# Reading an antibody interface on a bacterial endonuclease

A tryptophan on one of the target's strands is the landmark of this site, which extends across neighboring helices and loops to the tail of the sequence. The target is an endonuclease from Gammaproteobacteria, possibly a single domain of it, and the binder is an antibody Fv. All structures and binding effects here come from computation, and none is an experimental result.

Target sequence: MNWSVYIIIASDHSLYTGITTDICRRWKQHSDGKGGARYFRGRKPTWLAYFEPGHDRSTASRREAEIKKWPKQKKQALLQSDSNQVSQLNGLLPTAT

Starting binder: VH: EVQLQQSGAELVKPGASVKLSCTASGFTFTKHYMHWVKQRPEQGLEWIGRIYPGNSDTKYDPKFQGKATITADTSSNTAYLQLSSLTSEDTAVYYCARGRAMGYWGQGTTLTVSS VL: DIVLTQSQKFMSTSVGDRVSVTCKASQNIYWSMAWYQQKPGQSPKALIYSASTRHSGVPDRFTGSGSGTDFTLTISNVQSEDLAEYFCQQSGPEPWTFGGGTKLEIK

The predicted pose of the binder on its target:
């Protein structure tokens, strides 16, 4: 139950979906380029736009895979849904939707 | 059906405080963001802040820090906006709205601050 | 704070026309734009979120477009009930902010 699904808005306007047990650590990895995803080698993470806590490893993985198949507009709509708990991270991370 | 019922119009004196309410029905109150918005005819719409009633996580526009206090009572499904040290600048219509997309709005509460 | 500028305060149109309301953000907000309609004496009504996604029940003649800093609400085949004030709102970083509004009038 300590896994979360997240979405990052990248500098090229694209959306990156991932899962983690520690969102602050994962954000730092992506931002610093040390241990972050290859996706951010030509792009900068700008906003943490989505945060969906309360998963285990299995449910987070299935949710991540589901979201990755969606067209961009559907992912954008998810950012404005009430399943998005990113606001609870305000003041800790650069959040916006 | 989602409904947000706001408390009635208020006429108050400068220097007083007032507490406006927004009672929610038709959805799980603890699972949706609640926002407060101020409207004056010549100044338009101003976002005051929001609360997530499930954990009371609250954020304000800095302009309203010290003026506004947003709370929620999950036993009555009611969000509150308290305004303190009232001045004529606080005369406005105040709306509550539900959801990150602010898809549902209450009917508004008119506050008049007058001596 | 992100400032939203609706450069036209008033616009006039006729039933059946196509009209576009513009909104410019003071910085890149990607697609984090929403549009609201407010008729006299009523609460705001949500039309569009995420720049181009219509809220449920909003007629297809309302379309949102744009990204980054420049956004447009287009009303095609304008109807008499579209007489209202239209506000843009950014839902990116908090605090959330609104544009100054554009009043749409029928000739």
């Amino acid at each position: 139950m300590n896994w979360s699904v997240y979405i990052i808005i990248a500098s090229d306007h694209s959306l990156y979906t991932g899962i983690t047990t520690d969102i602050c650590r994962r954000w730092k990895q992506h931002s610093d380029g040390k241990g972050g995803a290859r996706y951010f080698r030509g792009r900068k993470p700008t906003w943490l736009a989505y945060f969906e806590p309360g998963h285990d490893r299995s449910t987070a993985s299935r949710r991540e895979a589901e979201i990755k198949k969606w067209p961009k507009q559907k992912k954008q709509a998810l950012l404005q849904s009430d399943s998005n708990q990113v606001s609870q991270l305000n003041g800790l991370l650069p959040t916006a939707t | 059906e989602v409904q947000l019922q706001q408390s009635g119009a208020e006429l108050v004196k400068p220097g007083a405080s007032v507490k406006l309410s927004c009672t929610a029905s038709g959805f799980t109150f603890t699972k949706h963001y609640m926002h407060w918005v101020k409207q004056r005819p010549e100044q338009g719409l101003e976002w005051i802040g929001r609360i997530y009633p499930g954990n009371s996580d609250t954020k304000y526009d800095p302009k309203f820090q010290g003026k506004a206090t947003i709370t929620a009572d999950t036993s009555s499904n009611t969000a509150y906006l308290q305004l303190s040290s009232l001045t004529s600048e606080d005369t406005a219509v105040y709306y509550c709205a539900r959801g990150r997309a602010m898809g549902y709005w209450g009917q508004g509460t008119t506050l008049t601050v007058s001596s | 704070d992100i400032v939203l500028t609706q450069s036209q305060k008033f616009m006039s149109t006729s039933v059946g026309d196509r009209v576009s309301v513009t909104c410019k953000a003071s910085q890149n907000i990607y697609w984090s734009m929403a549009w609201y309609q407010q008729k006299p004496g009523q609460s705001p009504k949500a039309l569009i979120y995420s720049a181009s996604t219509r809220h449920s029940g909003v007629p297809d003649r309302f379309t949102g477009s744009g990204s980054g800093t420049d956004f447009t609400l287009t009303i095609s085949n304008v109807q008499s009930e579209d007489l209202a004030e239209y506000f843009c709102q950014q839902s990116g970083p908090e605090p959330w902010t609104f544009g100054g509004g554009t009043k749409l009038e029928i000739k």

Binder residues are marked HC (heavy chain) or LC (light chain), and unmarked residues are the target's. Numbering is sequential along each chain. Each mutant is built on, and compared with, the baseline: the best design so far.

## The strand patch and the helix around Q80

LC Y30, in CDR-L1, packs against target I9, H13 and W47 and hydrogen-bonds to T46. Is predicted binding enhanced by LC Y30Q?

No, it is greatly diminished, and the mutant finds no reliable pose. Glutamine can hydrogen-bond, but it probably cannot replace a broad ring against this largely nonpolar patch.

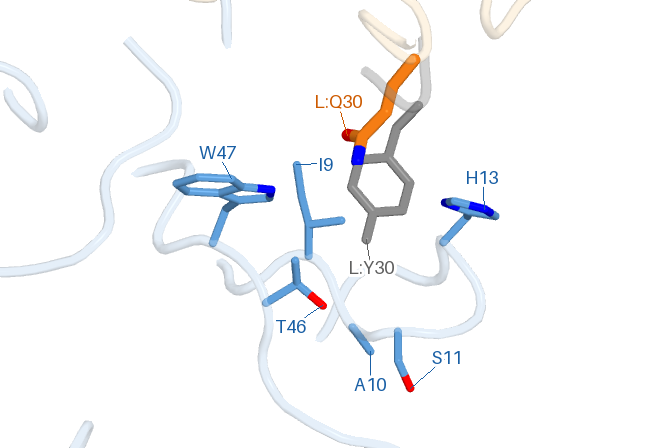
LC Y30Q near target I9, H13, T46 and W47, with the old side chain in gray, the new one in orange and target residues in blue. These views use one predicted model apiece and draw its polar contacts as dashes; the description keeps to bonds found in a majority of the models.

HC A101, in CDR-H3, only grazes target Q80. Is HC A101G likely to be harmful to binding?

Yes, it is predicted to be harmful. Glycine still grazes Q80, and LC Y30 picks up S11, but the hydrogen bonds from LC S50 to the Q76 backbone and from LC S91 to Q80 disappear. A more flexible loop may support its neighbors less well.

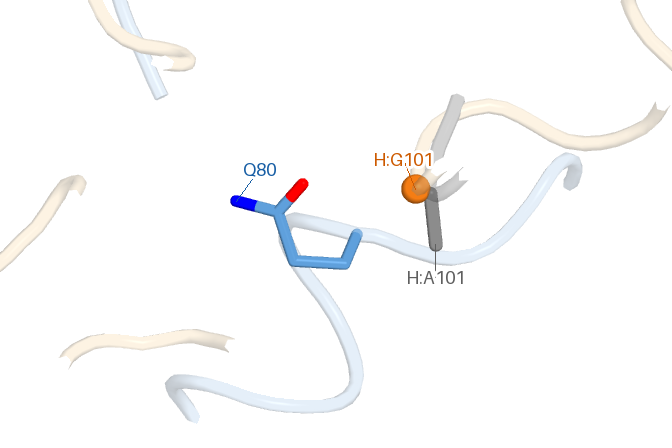
HC A101G beside target Q80.

HC D57, in CDR-H2, rests against target Q88, while the framework residue LC Y49 covers A77 and Q80. Is HC D57H with LC Y49S predicted to strengthen or weaken binding?

It is predicted to weaken it. Histidine keeps the Q88 contact, but serine no longer holds on to the helix. Elsewhere, HC Y33 gains D82, while LC W31 loses H13 and LC E94 loses N90. Either mutation could be responsible.

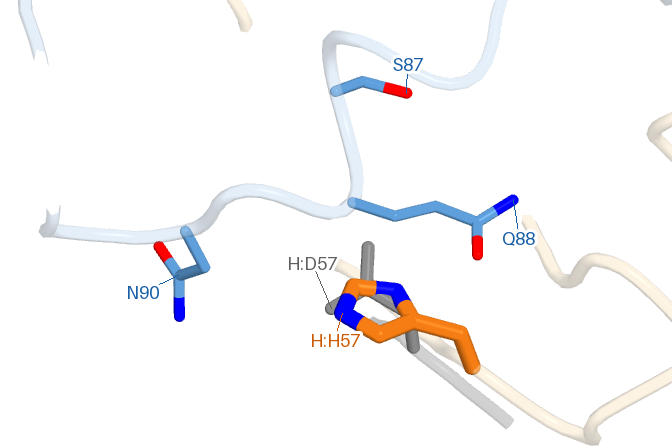
HC D57H near target S87, Q88 and N90.

LC S50, in CDR-L2, lies against target Q76 and hydrogen-bonds to its backbone. LC G92, in CDR-L3, brushes A96 and T97. Does LC S50I with LC G92I help, hurt or make no difference?

It hurts predicted binding badly. The isoleucines do make contacts, LC I50 with Q76, A77 and Q80 and LC I92 with A96, but the serine's hydrogen bond is gone, as is the one from LC Y30 to T46. Branched side chains may crowd one or both positions.

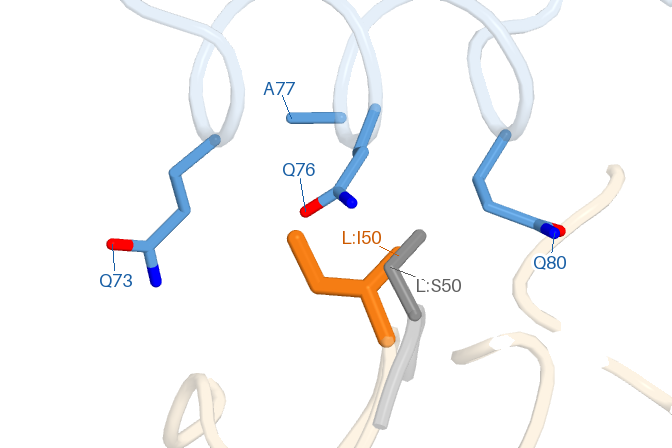
LC S50I near target Q73, Q76, A77 and Q80.

The baseline's LC Y30 still spans target I9, H13, T46 and W47. If LC Y30I were made, would binding suffer?

Yes, predicted binding would suffer, though less than with glutamine. Isoleucine keeps H13 and W47 but gives up I9 and T46, while LC W31 gains a hydrogen bond to the T97 backbone. Nonpolar bulk seems to do only part of the tyrosine's job.

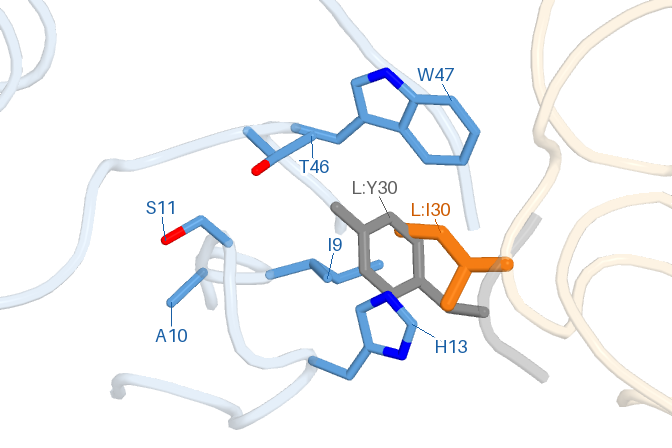
LC Y30I near target I9, H13, T46 and W47.

## The LC's second and third loops

LC W96, in CDR-L3, has no lasting contact with the target. Is LC W96Y an upgrade?

Yes, it is a predicted upgrade and becomes the baseline. Tyrosine makes no lasting contact either, although HC Y33 gains packing on D82 and LC E94 loses its hydrogen bond to N90. This position usually lies where HC meets LC, so a smaller ring may let the loops settle differently. The contacts alone do not explain the gain.

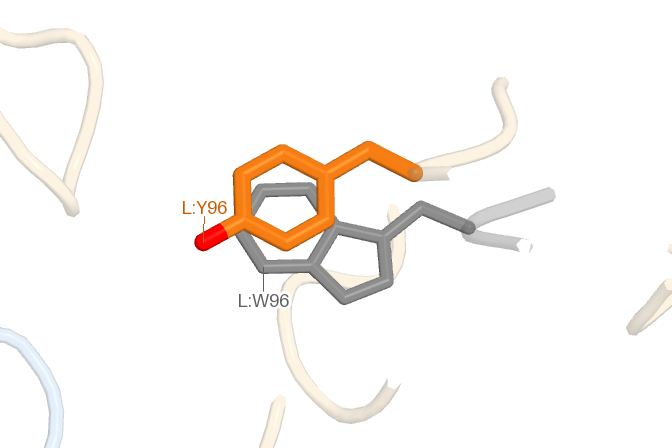
LC W96Y, with no target residue near enough to be drawn.

LC Y49 lies over target A77 and Q80. Is predicted binding enhanced by LC Y49N?

No, it is essentially unaltered, and the baseline stays. Asparagine lets go of the helix, and LC S50 loses its hydrogen bond to Q76, so this ring appears dispensable. That casts some suspicion on HC D57H in the earlier pair, although serine need not behave like asparagine.

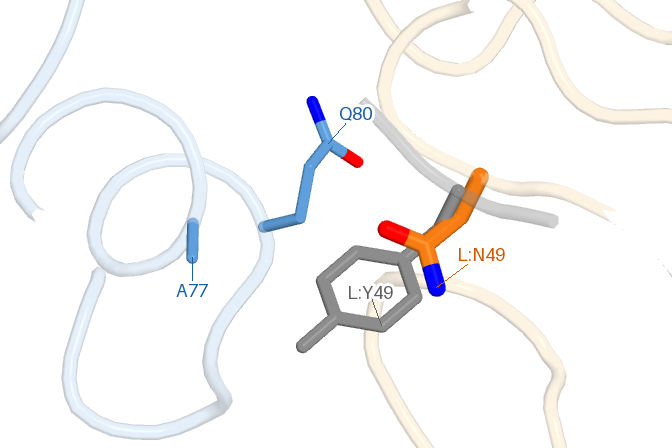
LC Y49N near target A77 and Q80.

LC S50 hydrogen-bonds to the backbone of target Q76, and LC E94, in CDR-L3, just reaches S87. Is LC S50M with LC E94N likely to be harmful?

Yes, it is predicted to be very harmful, and no dependable pose emerges. Both mutants that enlarge LC S50 fare badly, which suggests little room against the helix, but each carries another mutation that could be the cause.

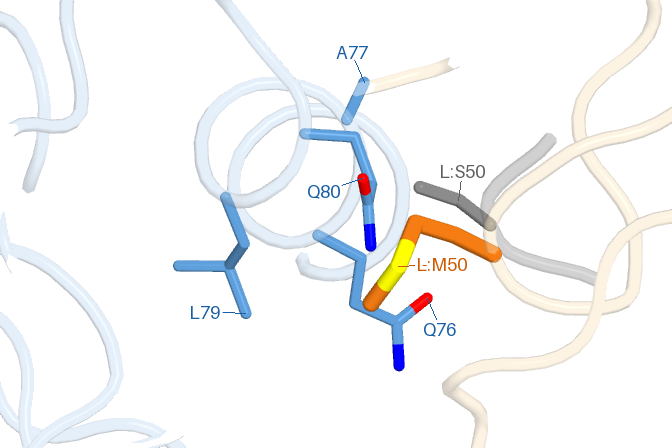
LC S50M near target Q76, A77, L79 and Q80.

## The stretch from D82 to Q88

HC Y33, in CDR-H1, packs against target D82 and hydrogen-bonds to Q88 and the N84 backbone. Is HC Y33F predicted to strengthen or weaken binding?

Neither: predicted binding stays about the same, and the tyrosine is kept. Phenylalanine settles against S87, and HC Y52 engages Q85 as HC N55 and HC D57 release Q88. The hydroxyl seems expendable, perhaps because neighboring contacts rearrange to compensate.

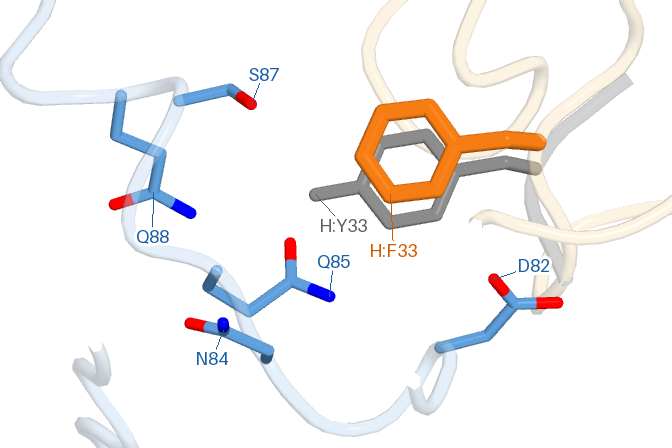
HC Y33F near target D82, N84, Q85, S87 and Q88.

HC G99, in CDR-H3, makes only glancing contact with target D82. Does HC G99K help, hurt or make no difference?

It hurts predicted binding severely. A lysine near an aspartate looks attractive, yet it merely skims Q80 and D82, and HC Y33 trades its hold on D82, N84 and Q88 for packing on S87. The long side chain probably disturbs a spot with room only for glycine.

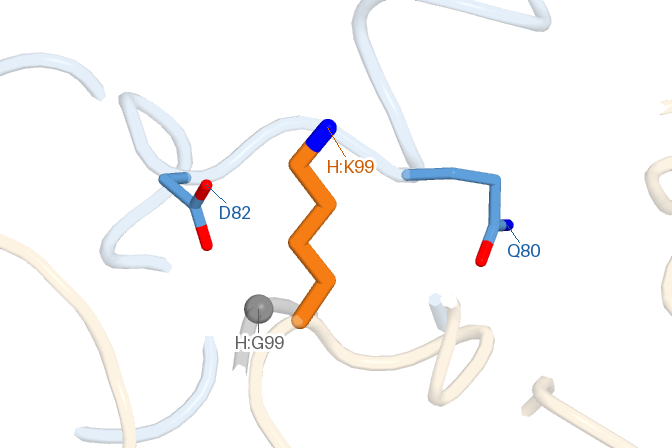
HC G99K near target Q80 and D82.

HC Y33 engages target D82, N84 and Q88, while HC G99 brushes D82. If HC Y33H and HC G99Y were made together, would binding suffer?

Yes, predicted binding would suffer greatly, with no convincing pose. Crowding at HC position 99 would fit the lysine result, but this pair cannot separate that from the effect of histidine.

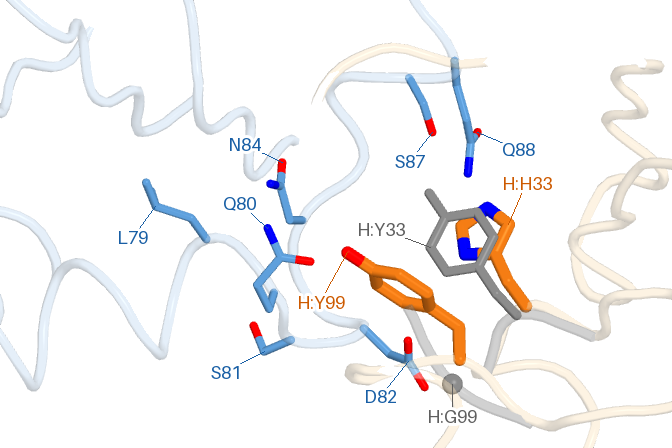
HC Y33H and HC G99Y, laid onto the baseline's pose, near target Q80, D82, N84, S87 and Q88.

## The CDR3 loops and their neighbors

HC G103, in CDR-H3, makes no persistent target contact, and LC E94 grazes S87. Is HC G103D with LC E94L an upgrade?

No, it is more of a sidegrade in the predictions, and neither mutation is kept. Aspartate stays off the target, leucine packs against S87, and HC R100 shifts from N84 toward T97. The mutations may each be mild, or they may cancel out.

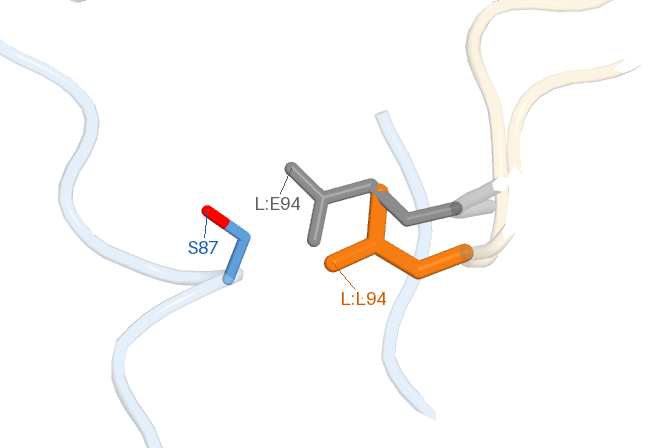
LC E94L beside target S87.

HC R100, in CDR-H3, lies along target Q80, S81 and N84. It hydrogen-bonds to S87 and the L79 backbone, and its own backbone bonds to D82. LC S32, in CDR-L1, scarcely reaches Q80. Is predicted binding enhanced by HC R100K with LC S32F?

Yes, it is enhanced, and both mutations enter the baseline. Lysine gives up the hydrogen bonds to L79 and S87, but packs along L79, Q80, S81 and N84 and keeps the backbone bond to D82. Phenylalanine reaches I9, W47, L79 and Q80. Filling that mostly nonpolar space is a plausible reason, though neither mutation is tested alone.

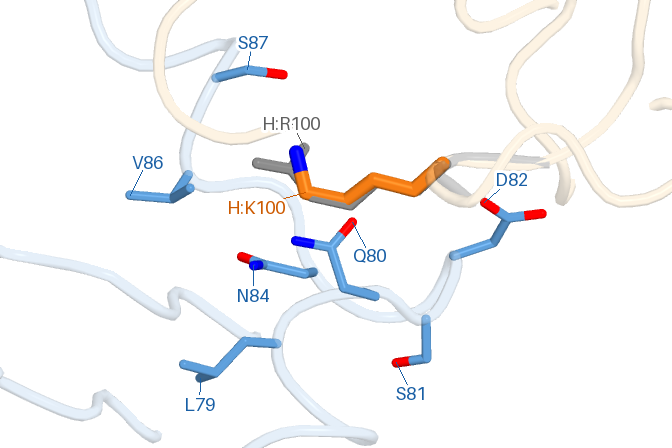
HC R100K near target L79, Q80, S81, D82, N84 and S87.

HC Y33 still contacts target D82, N84 and Q88, and HC A101 lightly touches Q80. Is HC Y33R with HC A101P likely to be harmful?

Yes, the predicted harm is large, and no pose can be trusted. Arginine removes the ring, while proline constrains CDR-H3 and removes a backbone hydrogen-bond donor. Either might unseat the interface.

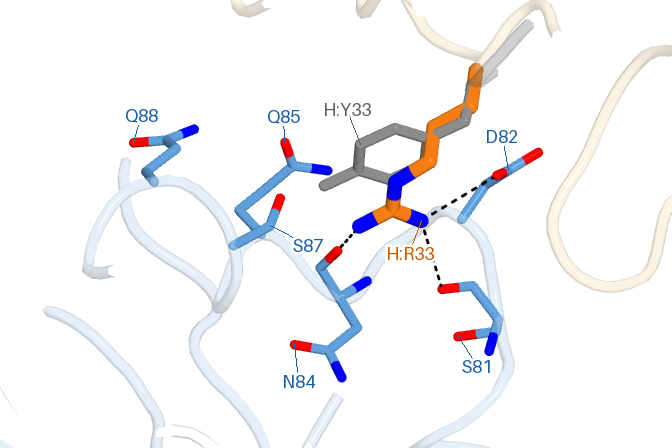
HC Y33R near target D82, N84, S87 and Q88.

LC E94 sits at the fringe of target S87. Is LC E94Y predicted to strengthen or weaken binding?

It is predicted to strengthen it, so this mutant becomes the baseline. Tyrosine both packs against S87 and hydrogen-bonds to it, a combination that may explain the gain. Other contacts shift too: HC K59 reaches N90, LC F32 reaches T97, and LC Y30 moves its hydrogen bond from T46 to W47.

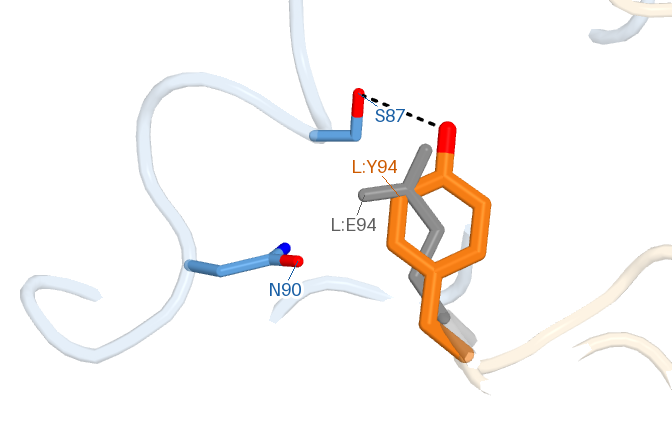
LC E94Y near target S87 and N90.

## Around S87 and the target's tail

In this baseline, HC Y33 again packs against target D82 and bonds to N84 and Q88. Does HC Y33H alone help, hurt or make no difference?

It hurts predicted binding sharply. Histidine hydrogen-bonds to S87 instead, and HC N55 and HC D57 move from Q88 to S87 and N90. Since phenylalanine is tolerated in an earlier baseline despite also losing Q88, the likelier problem is histidine's smaller, more polar ring.

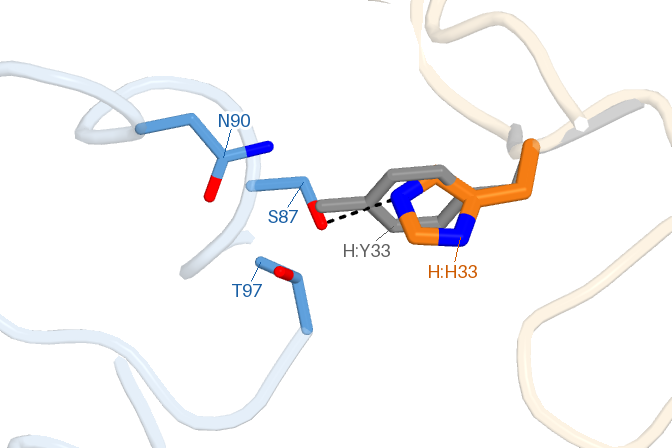
HC Y33H near target S87, N90 and T97, with the old binder laid onto the new pose.

HC Y33 keeps its place against target D82, N84 and Q88. If HC Y33N were made, would binding suffer?

Yes, predicted binding would suffer heavily. Asparagine also turns to S87, and HC H32 loses its hydrogen bond to D82. A small polar group apparently cannot stand in for the large aromatic ring.

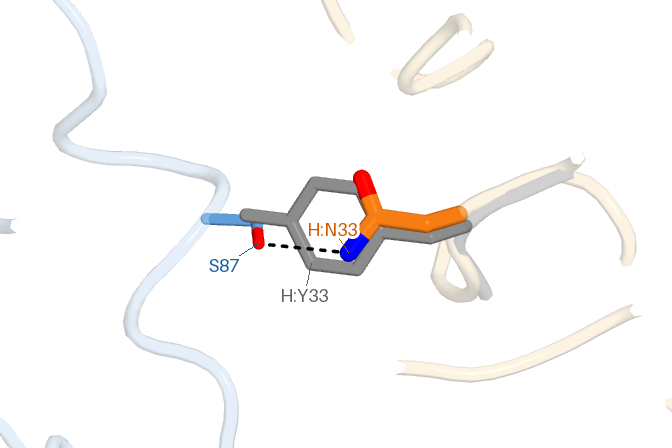
HC Y33N beside target S87, with the old binder laid onto the new pose.

LC Y49 covers target A77 and Q80, and LC G92 skirts A96 and T97. Is LC Y49I with LC G92A an upgrade?

No, it is a steep predicted downgrade. Isoleucine hardly reaches Q80. Alanine packs against W47 and forms a backbone hydrogen bond with T97, but the bonds from HC A101 to Q80 and from LC Y30 to W47 are lost. The tolerance of LC Y49N and the poor showing of the LC G92I pair point toward the glycine, without isolating it.

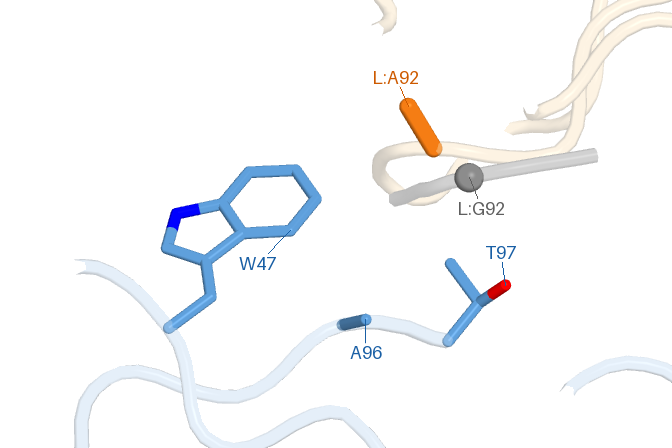
LC G92A near target W47, A96 and T97.

## What this target wants

The best design carries LC W96Y, HC R100K, LC S32F and LC E94Y. It is predicted to bind far better than the starting binder, with a confidently modelled interface.

Final binder: VH: EVQLQQSGAELVKPGASVKLSCTASGFTFTKHYMHWVKQRPEQGLEWIGRIYPGNSDTKYDPKFQGKATITADTSSNTAYLQLSSLTSEDTAVYYCARGKAMGYWGQGTTLTVSS VL: DIVLTQSQKFMSTSVGDRVSVTCKASQNIYWFMAWYQQKPGQSPKALIYSASTRHSGVPDRFTGSGSGTDFTLTISNVQSEDLAEYFCQQSGPYPYTFGGGTKLEIK

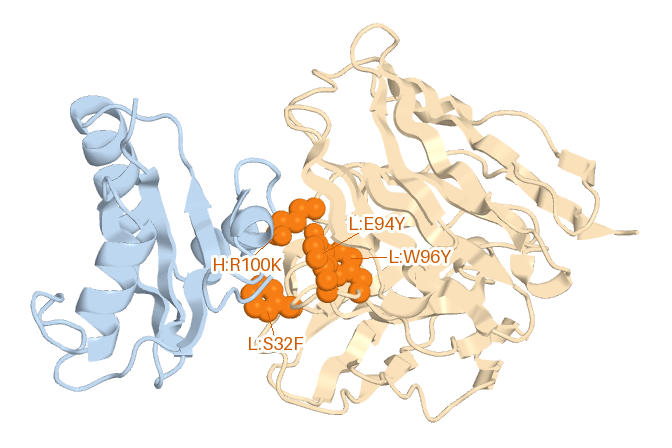
The whole final complex, with the target in pale blue, the binder in pale orange and the side chains that differ from the start as orange spheres.

The predictions favor aromatic cover for the target's nonpolar patch. LC Y30 meets I9, H13 and W47, while LC W31 and LC F32 extend that cover to L79. Along the target's L79 to N84 stretch, they favor HC K100, supported only together with LC F32, and alanine over glycine at HC position 101.

On the polar side, they favor tyrosine or phenylalanine at HC position 33, and tyrosine at LC position 94 to pack against and bond to S87. Behind the contact surface, tyrosine is preferred to tryptophan at LC position 96. The ring of LC Y49 appears optional.

The predictions argue against trading LC Y30 or HC Y33 for smaller polar residues, and against enlarging HC G99. LC S50 and LC G92 also look best left small, though that evidence comes only from paired mutations. A new contact is no guarantee of better predicted binding, especially when it displaces the contacts around it.